The target is the N-glycosidase YbiA: MSLIKFYRNNDSYGYLSNFAPYGFSLGDVFWPTVEHYFQAAKFLDQTVKLSILQTQSPMEAAKTGRDRRNKLRDDWESIKDDVMRVAVFNKFSQNKEIGQLLLATNDAHLVEHTSNDSYWADGGDGSGKNMLGLILMETRELLKIQLIK

The starting binder is a nanobody, numbered sequentially along its chain: EVQLVESGGGVVQPGGSLRLSCAASGFTLRYGAMYWYRQAAGIERELIASILIGDTTVYVKSVKGRFTISRDNSENTMYLQMNSLRAEDTGLYYCAKRIPGAGSPGTSLRDNYYYWGQGTLVTVSS

Backbone model:
Amino acid sequence: MSLIKFYRNNDSYGYLSNFAPYGFSLGDVFWPTVEHYFQAAKFLDQTVKLSILQTQSPMEAAKTGRDRRNKLRDDWESIKDDVMRVAVFNKFSQNKEIGQLLLATNDAHLVEHTSNDSYWADGGDGSGKNMLGLILMETRELLKIQLIK
Amino acid sequence: EVQLVESGGGVVQPGGSLRLSCAASGFTLRYGAMYWYRQAAGIERELIASILIGDTTVYVKSVKGRFTISRDNSENTMYLQMNSLRAEDTGLYYCAKRIPGAGSPGTSLRDNYYYWGQGTLVTVSS
Repeated sequence: MSLIKFYRNNDSYGYLSNFAPYGFSLGDVFWPTVEHYFQAAKFLDQTVKLSILQTQSPMEAAKTGRDRRNKLRDDWESIKDDVMRVAVFNKFSQNKEIGQLLLATNDAHLVEHTSNDSYWADGGDGSGKNMLGLILMETRELLKIQLIK
Repeated sequence: EVQLVESGGGVVQPGGSLRLSCAASGFTLRYGAMYWYRQAAGIERELIASILIGDTTVYVKSVKGRFTISRDNSENTMYLQMNSLRAEDTGLYYCAKRIPGAGSPGTSLRDNYYYWGQGTLVTVSS
């Protein structure tokens, strides 16, 4: 099993990053990046969700989503994996070019490689859960079975 | 405690229909991703359908157009409507939910990363 480590959106596998500029529609709303959607999904307050949607960058979306003055939905920890799942799936299914790039990784093990995160990423030293990498590999399998072309 | 209970299996002729149910307890089905798997004798479980947040649905090619996954949040229940059944659809059908946060570095998806029901048997024979 080959291994692909990614982190920055300007790397050769940068399209895997939640910050990569591959937007998608869910319902009647267009989300500029996975990060915008993920951070907005933390909140039930529509004003907060809209402010995140309207940020000019995923970095600003992330800062707003981490602002502890905004009330986090009570069930966030139980749904956050599923929020990431739907965002990542729609990113790759609605952007055909990167959908094909993801499929071209075949059965490679995908790892978000950073010391900044031990839940979504590997924690830098491989001790992290790599939940984003797992969700990307799940998405790769869903694209194979759906034959999105 | 999370529990998933499948029902609705049975014996049916080719071309027939069945509706499977997956009753969930110990969590709210409303927003979570849920999965249907099936297992024919001597084969590993295979994913056949998924329903994601916002009711995005995904089907394996062999069932697309014949099977429909749905859920009823008021009953905390997921369904699989199976039409135009074929002999190769025979098997034990499971519903599944990913355990939040389950996974480990450098590993593929594993059965112990899911909550599973006990399964409901579907037999398609003349």

All structures and binding effects here are computed estimates that would take experiments to confirm.

Q: The first step puts tryptophan in place of Arg98 in the binder's CDR3. The arginine forms a salt bridge with target Glu138 and lies against target Arg85 despite their like charges. Which way does predicted affinity shift?

A: Sharply downward, so the starting design remains the template, the best design so far. The variant has no reliable binding pose. Tryptophan cannot form the salt bridge, and its rigid ring may also fit poorly.

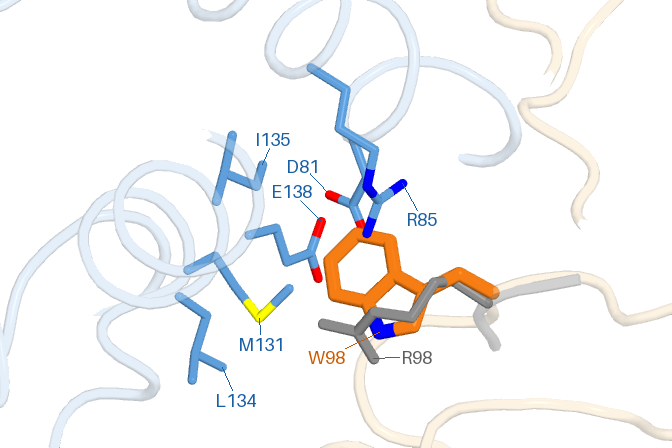
Tryptophan (orange) in place of binder Arg98 (gray), overlaid on the template's pose, with target residues including Arg85 and Glu138 in blue. Dashes in these pictures mark polar contacts in a single prediction; the discussion ignores those that don't recur across predictions.

Q: Binder Ile99, in CDR3, makes no consistent contact with the target. Would a variant with asparagine in its place outcompete the template?

A: No, it is predicted to lose badly, with no dependable docking position. The contacts don't explain this, though the hydrophobic isoleucine may support the loop's shape.

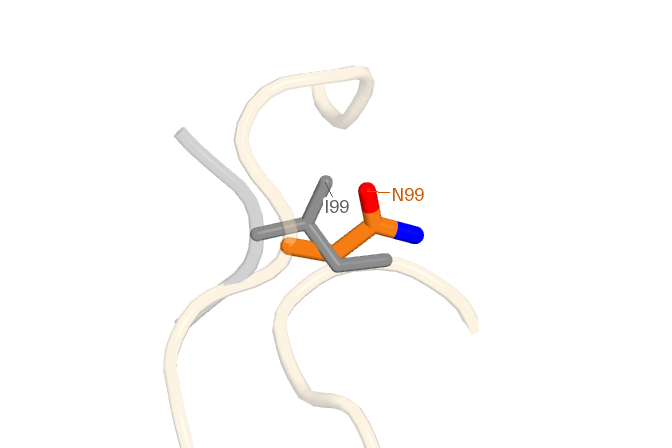
Asparagine in place of binder Ile99, overlaid on the template's pose.

Q: The backbone of binder Gly101, in CDR3, hydrogen-bonds to target Asp81 and Lys129. Is threonine in its place an improvement or a regression?

A: A large predicted regression, leaving the binding pose uncertain. The backbone probably comes too close to the target to leave room for a branched side chain.

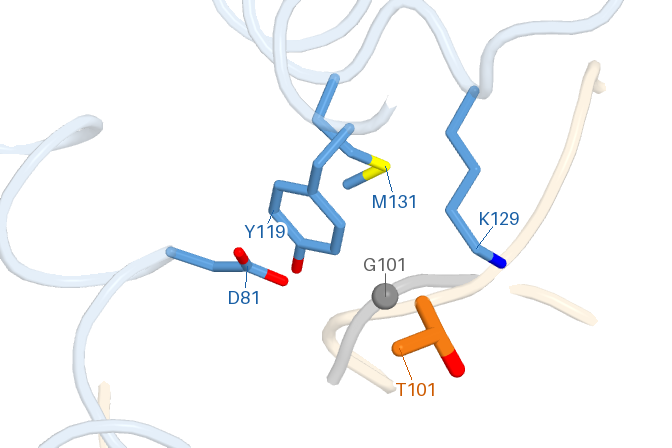
Threonine in place of binder Gly101, overlaid on the template's pose near target Asp81, Tyr119, Lys129 and Met131.

Q: Binder Tyr35, in CDR1, hydrogen-bonds to target Arg85. Where does affinity go with glycine in its place?

A: It likely drops steeply, and no convincing complex emerges. Glycine removes both the bonding hydroxyl and a ring that may brace the nanobody's binding face.

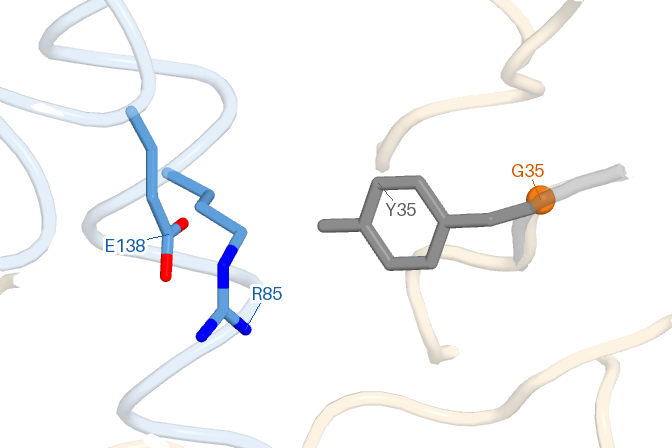
Glycine in place of binder Tyr35, overlaid on the template's pose near target Arg85 and Glu138.

Q: This step puts asparagine in place of binder Gly101, whose backbone bonds to target Asp81 and Lys129. Would the variant beat the template?

A: No, it is expected to lose by a wide margin, and its placement is unresolved. A side chain able to hydrogen-bond apparently cannot make up for glycine's compactness or flexibility.

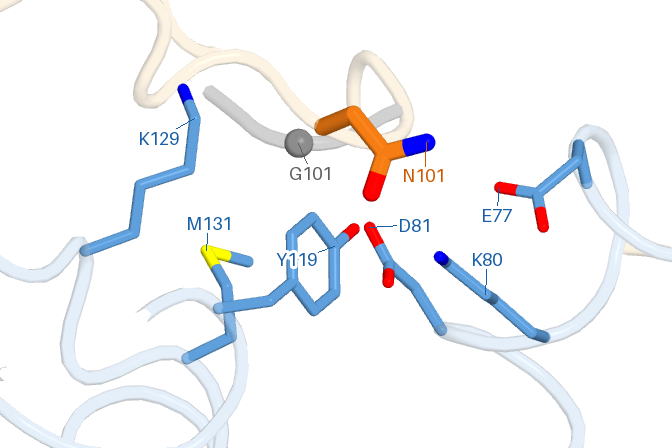
Asparagine in place of binder Gly101, overlaid on the template's pose near target residues including Asp81 and Lys129.

Q: Binder Val58, in CDR2, nestles against target Phe89, Leu142, Ile145 and Gln146. Does histidine in its place help or hurt binding?

A: It hurts greatly in the prediction, which yields no trustworthy pose. This mostly hydrophobic helical patch probably suits a compact, nonpolar side chain better than a polar ring.

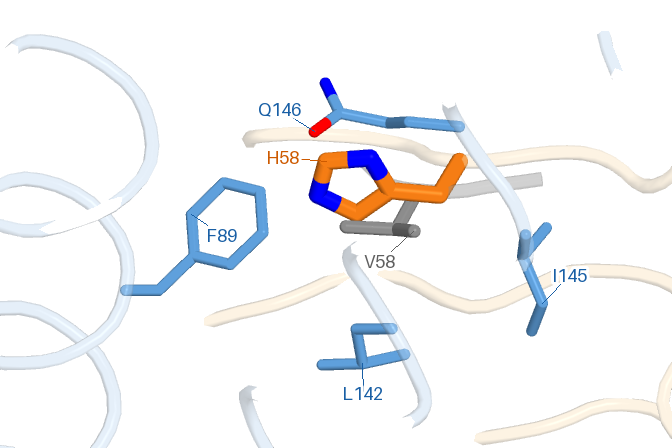
Histidine in place of binder Val58, with target Phe89, Leu142, Ile145 and Gln146.

Q: Binder Thr107, in CDR3, only grazes target His109 and Leu134. Which way does glycine in its place move affinity?

A: Upward; affinity likely rises, and the mutation joins the template. Gly107 brushes the same residues plus target Met137. Such light contacts explain little, but glycine may let the loop settle more comfortably.

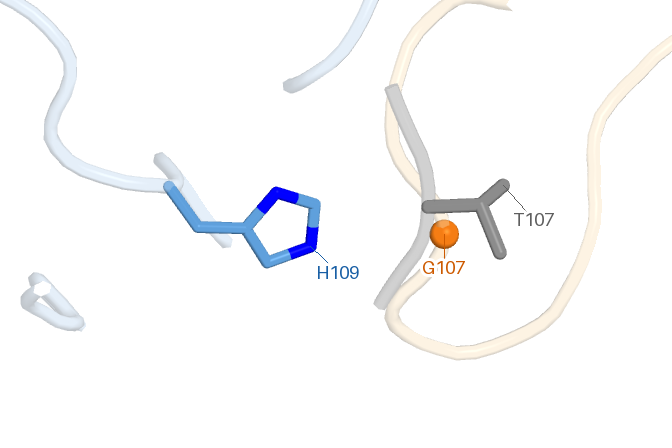
Glycine in place of binder Thr107, with target His109.

Q: Binder Asn112, in CDR3, has no lasting contact with the target. Would a variant with aspartate in its place outcompete the template?

A: Yes, it is predicted to, and Asp112 is carried forward alongside Gly107. The aspartate has no regular target partner either, so contacts offer no explanation. Its negative charge might act at a distance or within the binder.

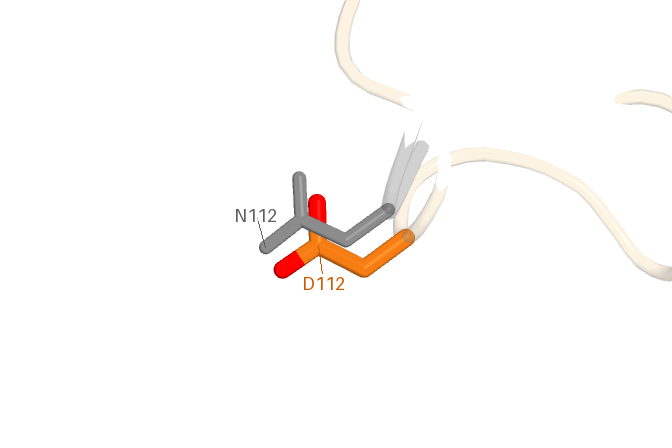
Aspartate in place of binder Asn112.

Q: Binder Ala33, in CDR1, hydrogen-bonds through its backbone to target Asp82. Is glycine in its place an improvement or a regression?

A: A large regression in computed binding, so alanine stays. Gly33 only skims Asp82, and binder Val58 loses contact with target Ile145. Without the methyl group, the backbone may be too mobile to hold its hydrogen bond.

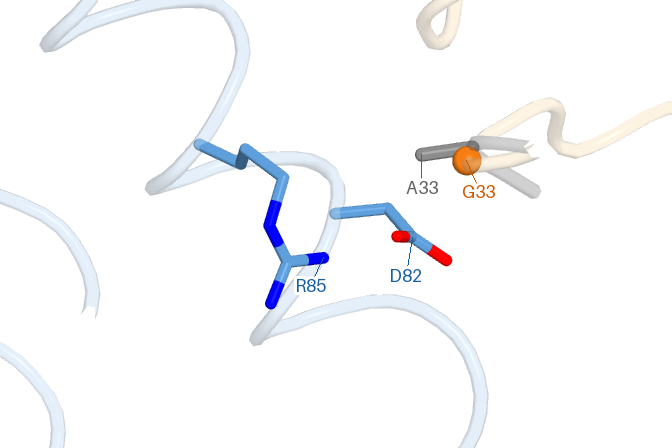
Glycine in place of binder Ala33, with target Asp82 and Arg85.

Q: Binder Gly32, in CDR1, scarcely reaches target Asp82. How does affinity shift with histidine in its place?

A: It likely rises, and His32 enters the template. The histidine rests against target Ser78 and Ile79 and hydrogen-bonds to Asp82, plausibly filling unused space along that helix.

Other contacts rearrange too. Binder Tyr31 moves from target Ile79 to Arg73, binder Ala33 presses against Asp82, and binder Thr56 gains a hydrogen bond to target Asn90. Meanwhile, binder Val58 loses its contact with target Ile145, and binder Lys97 its salt bridge with Asp82.

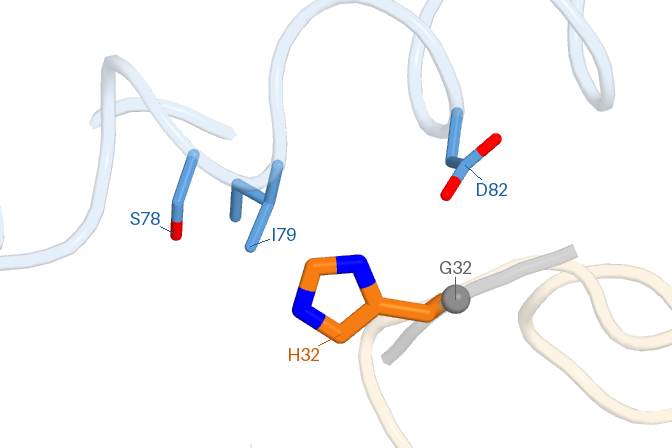
Histidine in place of binder Gly32, with target Ser78, Ile79 and Asp82.

Q: Binder Ala33 now sits against target Asp82 as well as bonding to it through the backbone. Would a variant with serine in its place beat the template?

A: Plausibly not; they are predicted to be evenly matched, and alanine stays. Serine keeps both interactions and adds a side-chain hydrogen bond to Asp82, while binder Tyr31 regains target Ile79. A small side chain that steadies the backbone seems to be enough.

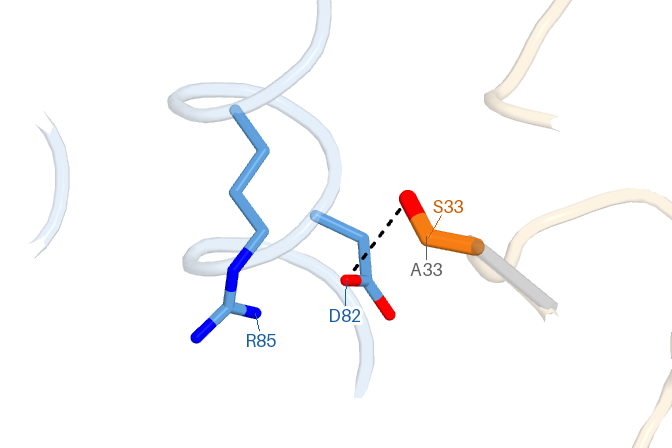
Serine in place of binder Ala33, with target Asp82 and Arg85.

Q: Binder Arg98 pairs with target Glu138 while lying against the positively charged target Arg85. Is glycine in its place better or worse for binding?

A: Far worse in the prediction, with no well-defined pose. Since tryptophan also fares badly, arginine's reach and salt bridge probably outweigh any repulsion from Arg85.

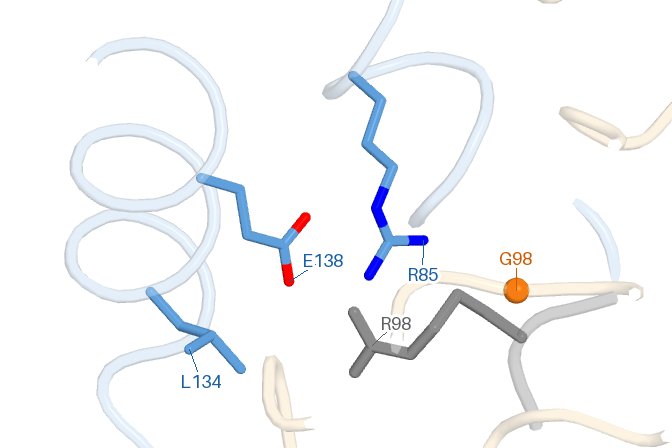
Glycine in place of binder Arg98, overlaid on the template's pose near target Arg85, Leu134 and Glu138.

Q: This step puts leucine in place of binder Gly101, the backbone partner of target Asp81 and Lys129. Which way does affinity move?

A: It likely falls a long way, and the variant cannot be docked with confidence. A hydrophobic side chain appears as unwelcome as the polar ones, pointing to limited space or backbone geometry.

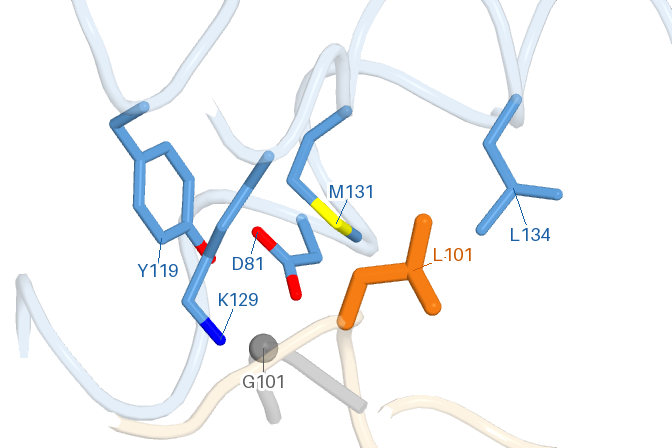
Leucine in place of binder Gly101, overlaid on the template's pose near target residues including Asp81, Lys129 and Met131.

Q: In the current template, binder Pro105 in CDR3 makes a backbone hydrogen bond to target His109. Would a variant with valine in its place compete better for the target?

A: Plausibly not; modelled binding is about equal, and proline stays. Valine gives up the bond and lightly touches target His109, Gly126, Gly128 and Lys129, suggesting that neither the bond nor the proline ring is essential.

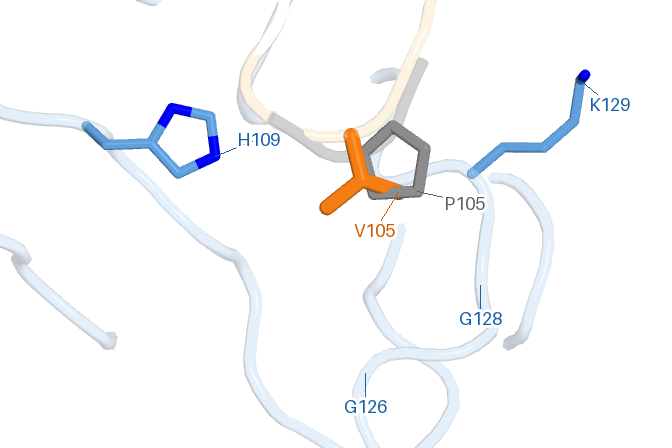
Valine in place of binder Pro105, with target His109, Gly126, Gly128 and Lys129.

Q: Binder Gly101 still bonds to target Asp81 and Lys129 through its backbone. Is phenylalanine in its place an improvement or a regression?

A: A severe predicted regression, without a credible pose. Threonine, asparagine, leucine and phenylalanine differ widely in chemistry, so the shared problem is probably having a side chain here at all.

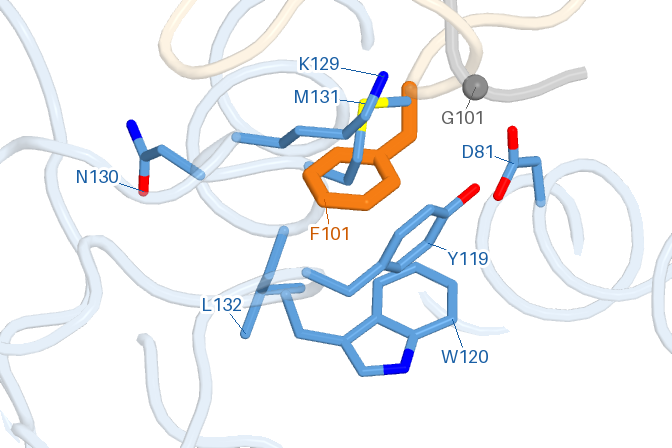
Phenylalanine in place of binder Gly101, overlaid on the template's pose near target residues including Asp81, Tyr119 and Lys129.

Q: Binder His32 lies against target Ser78 and Ile79 and hydrogen-bonds to Asp82. Where does affinity go with tyrosine in its place?

A: It likely drops sharply, so histidine stays. Tyrosine still touches Ser78 and Ile79 but hydrogen-bonds to Ser78 instead of Asp82, and binder Val58 loses target Leu142. Beyond giving up the Asp82 bond, the longer side chain may nudge the binder out of position.

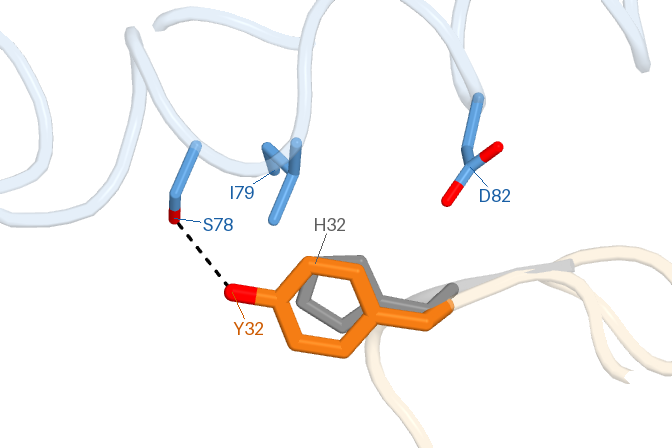
Tyrosine in place of binder His32, with target Ser78, Ile79 and Asp82.

The best design of the series has histidine in place of Gly32, glycine in place of Thr107 and aspartate in place of Asn112. It is predicted to bind far better than the start, with a confidently modelled interface.

Its sequence is: EVQLVESGGGVVQPGGSLRLSCAASGFTLRYHAMYWYRQAAGIERELIASILIGDTTVYVKSVKGRFTISRDNSENTMYLQMNSLRAEDTGLYYCAKRIPGAGSPGGSLRDDYYYWGQGTLVTVSS

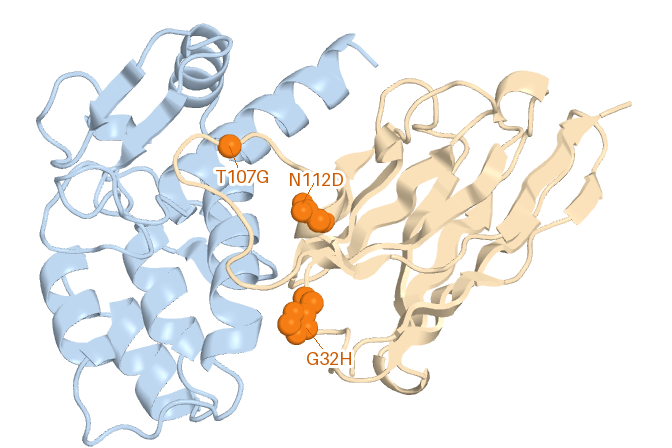
The final complex, with the target pale blue, the binder pale orange and the side chains that differ from the start as orange spheres.

The predictions favor a binder that combines polar anchors with hydrophobic cover on YbiA's helices. The anchors are histidine at binder position 32 and a small residue, alanine or serine, at 33, both engaging target Asp82; arginine at 98, paired with target Glu138; and glycine at 101, whose backbone meets target Asp81 and Lys129. The cover comes from binder Leu52, Ile53, Thr56, Val58 and Val60, spread over target Val83, Val86, Phe89, Leu142 and Ile145. Of that group only position 58 is varied, and compact, nonpolar valine is strongly preferred to histidine.

They also favor keeping binder Tyr35 and Ile99 and adopting Gly107 and Asp112, although none is a main contact in the final complex, while position 105 accepts proline or valine. The changes to avoid are adding a side chain at 101, replacing the arginine at 98, putting polar residues at 58 or 99, enlarging 32 to tyrosine, and trimming 33 or 35 to glycine.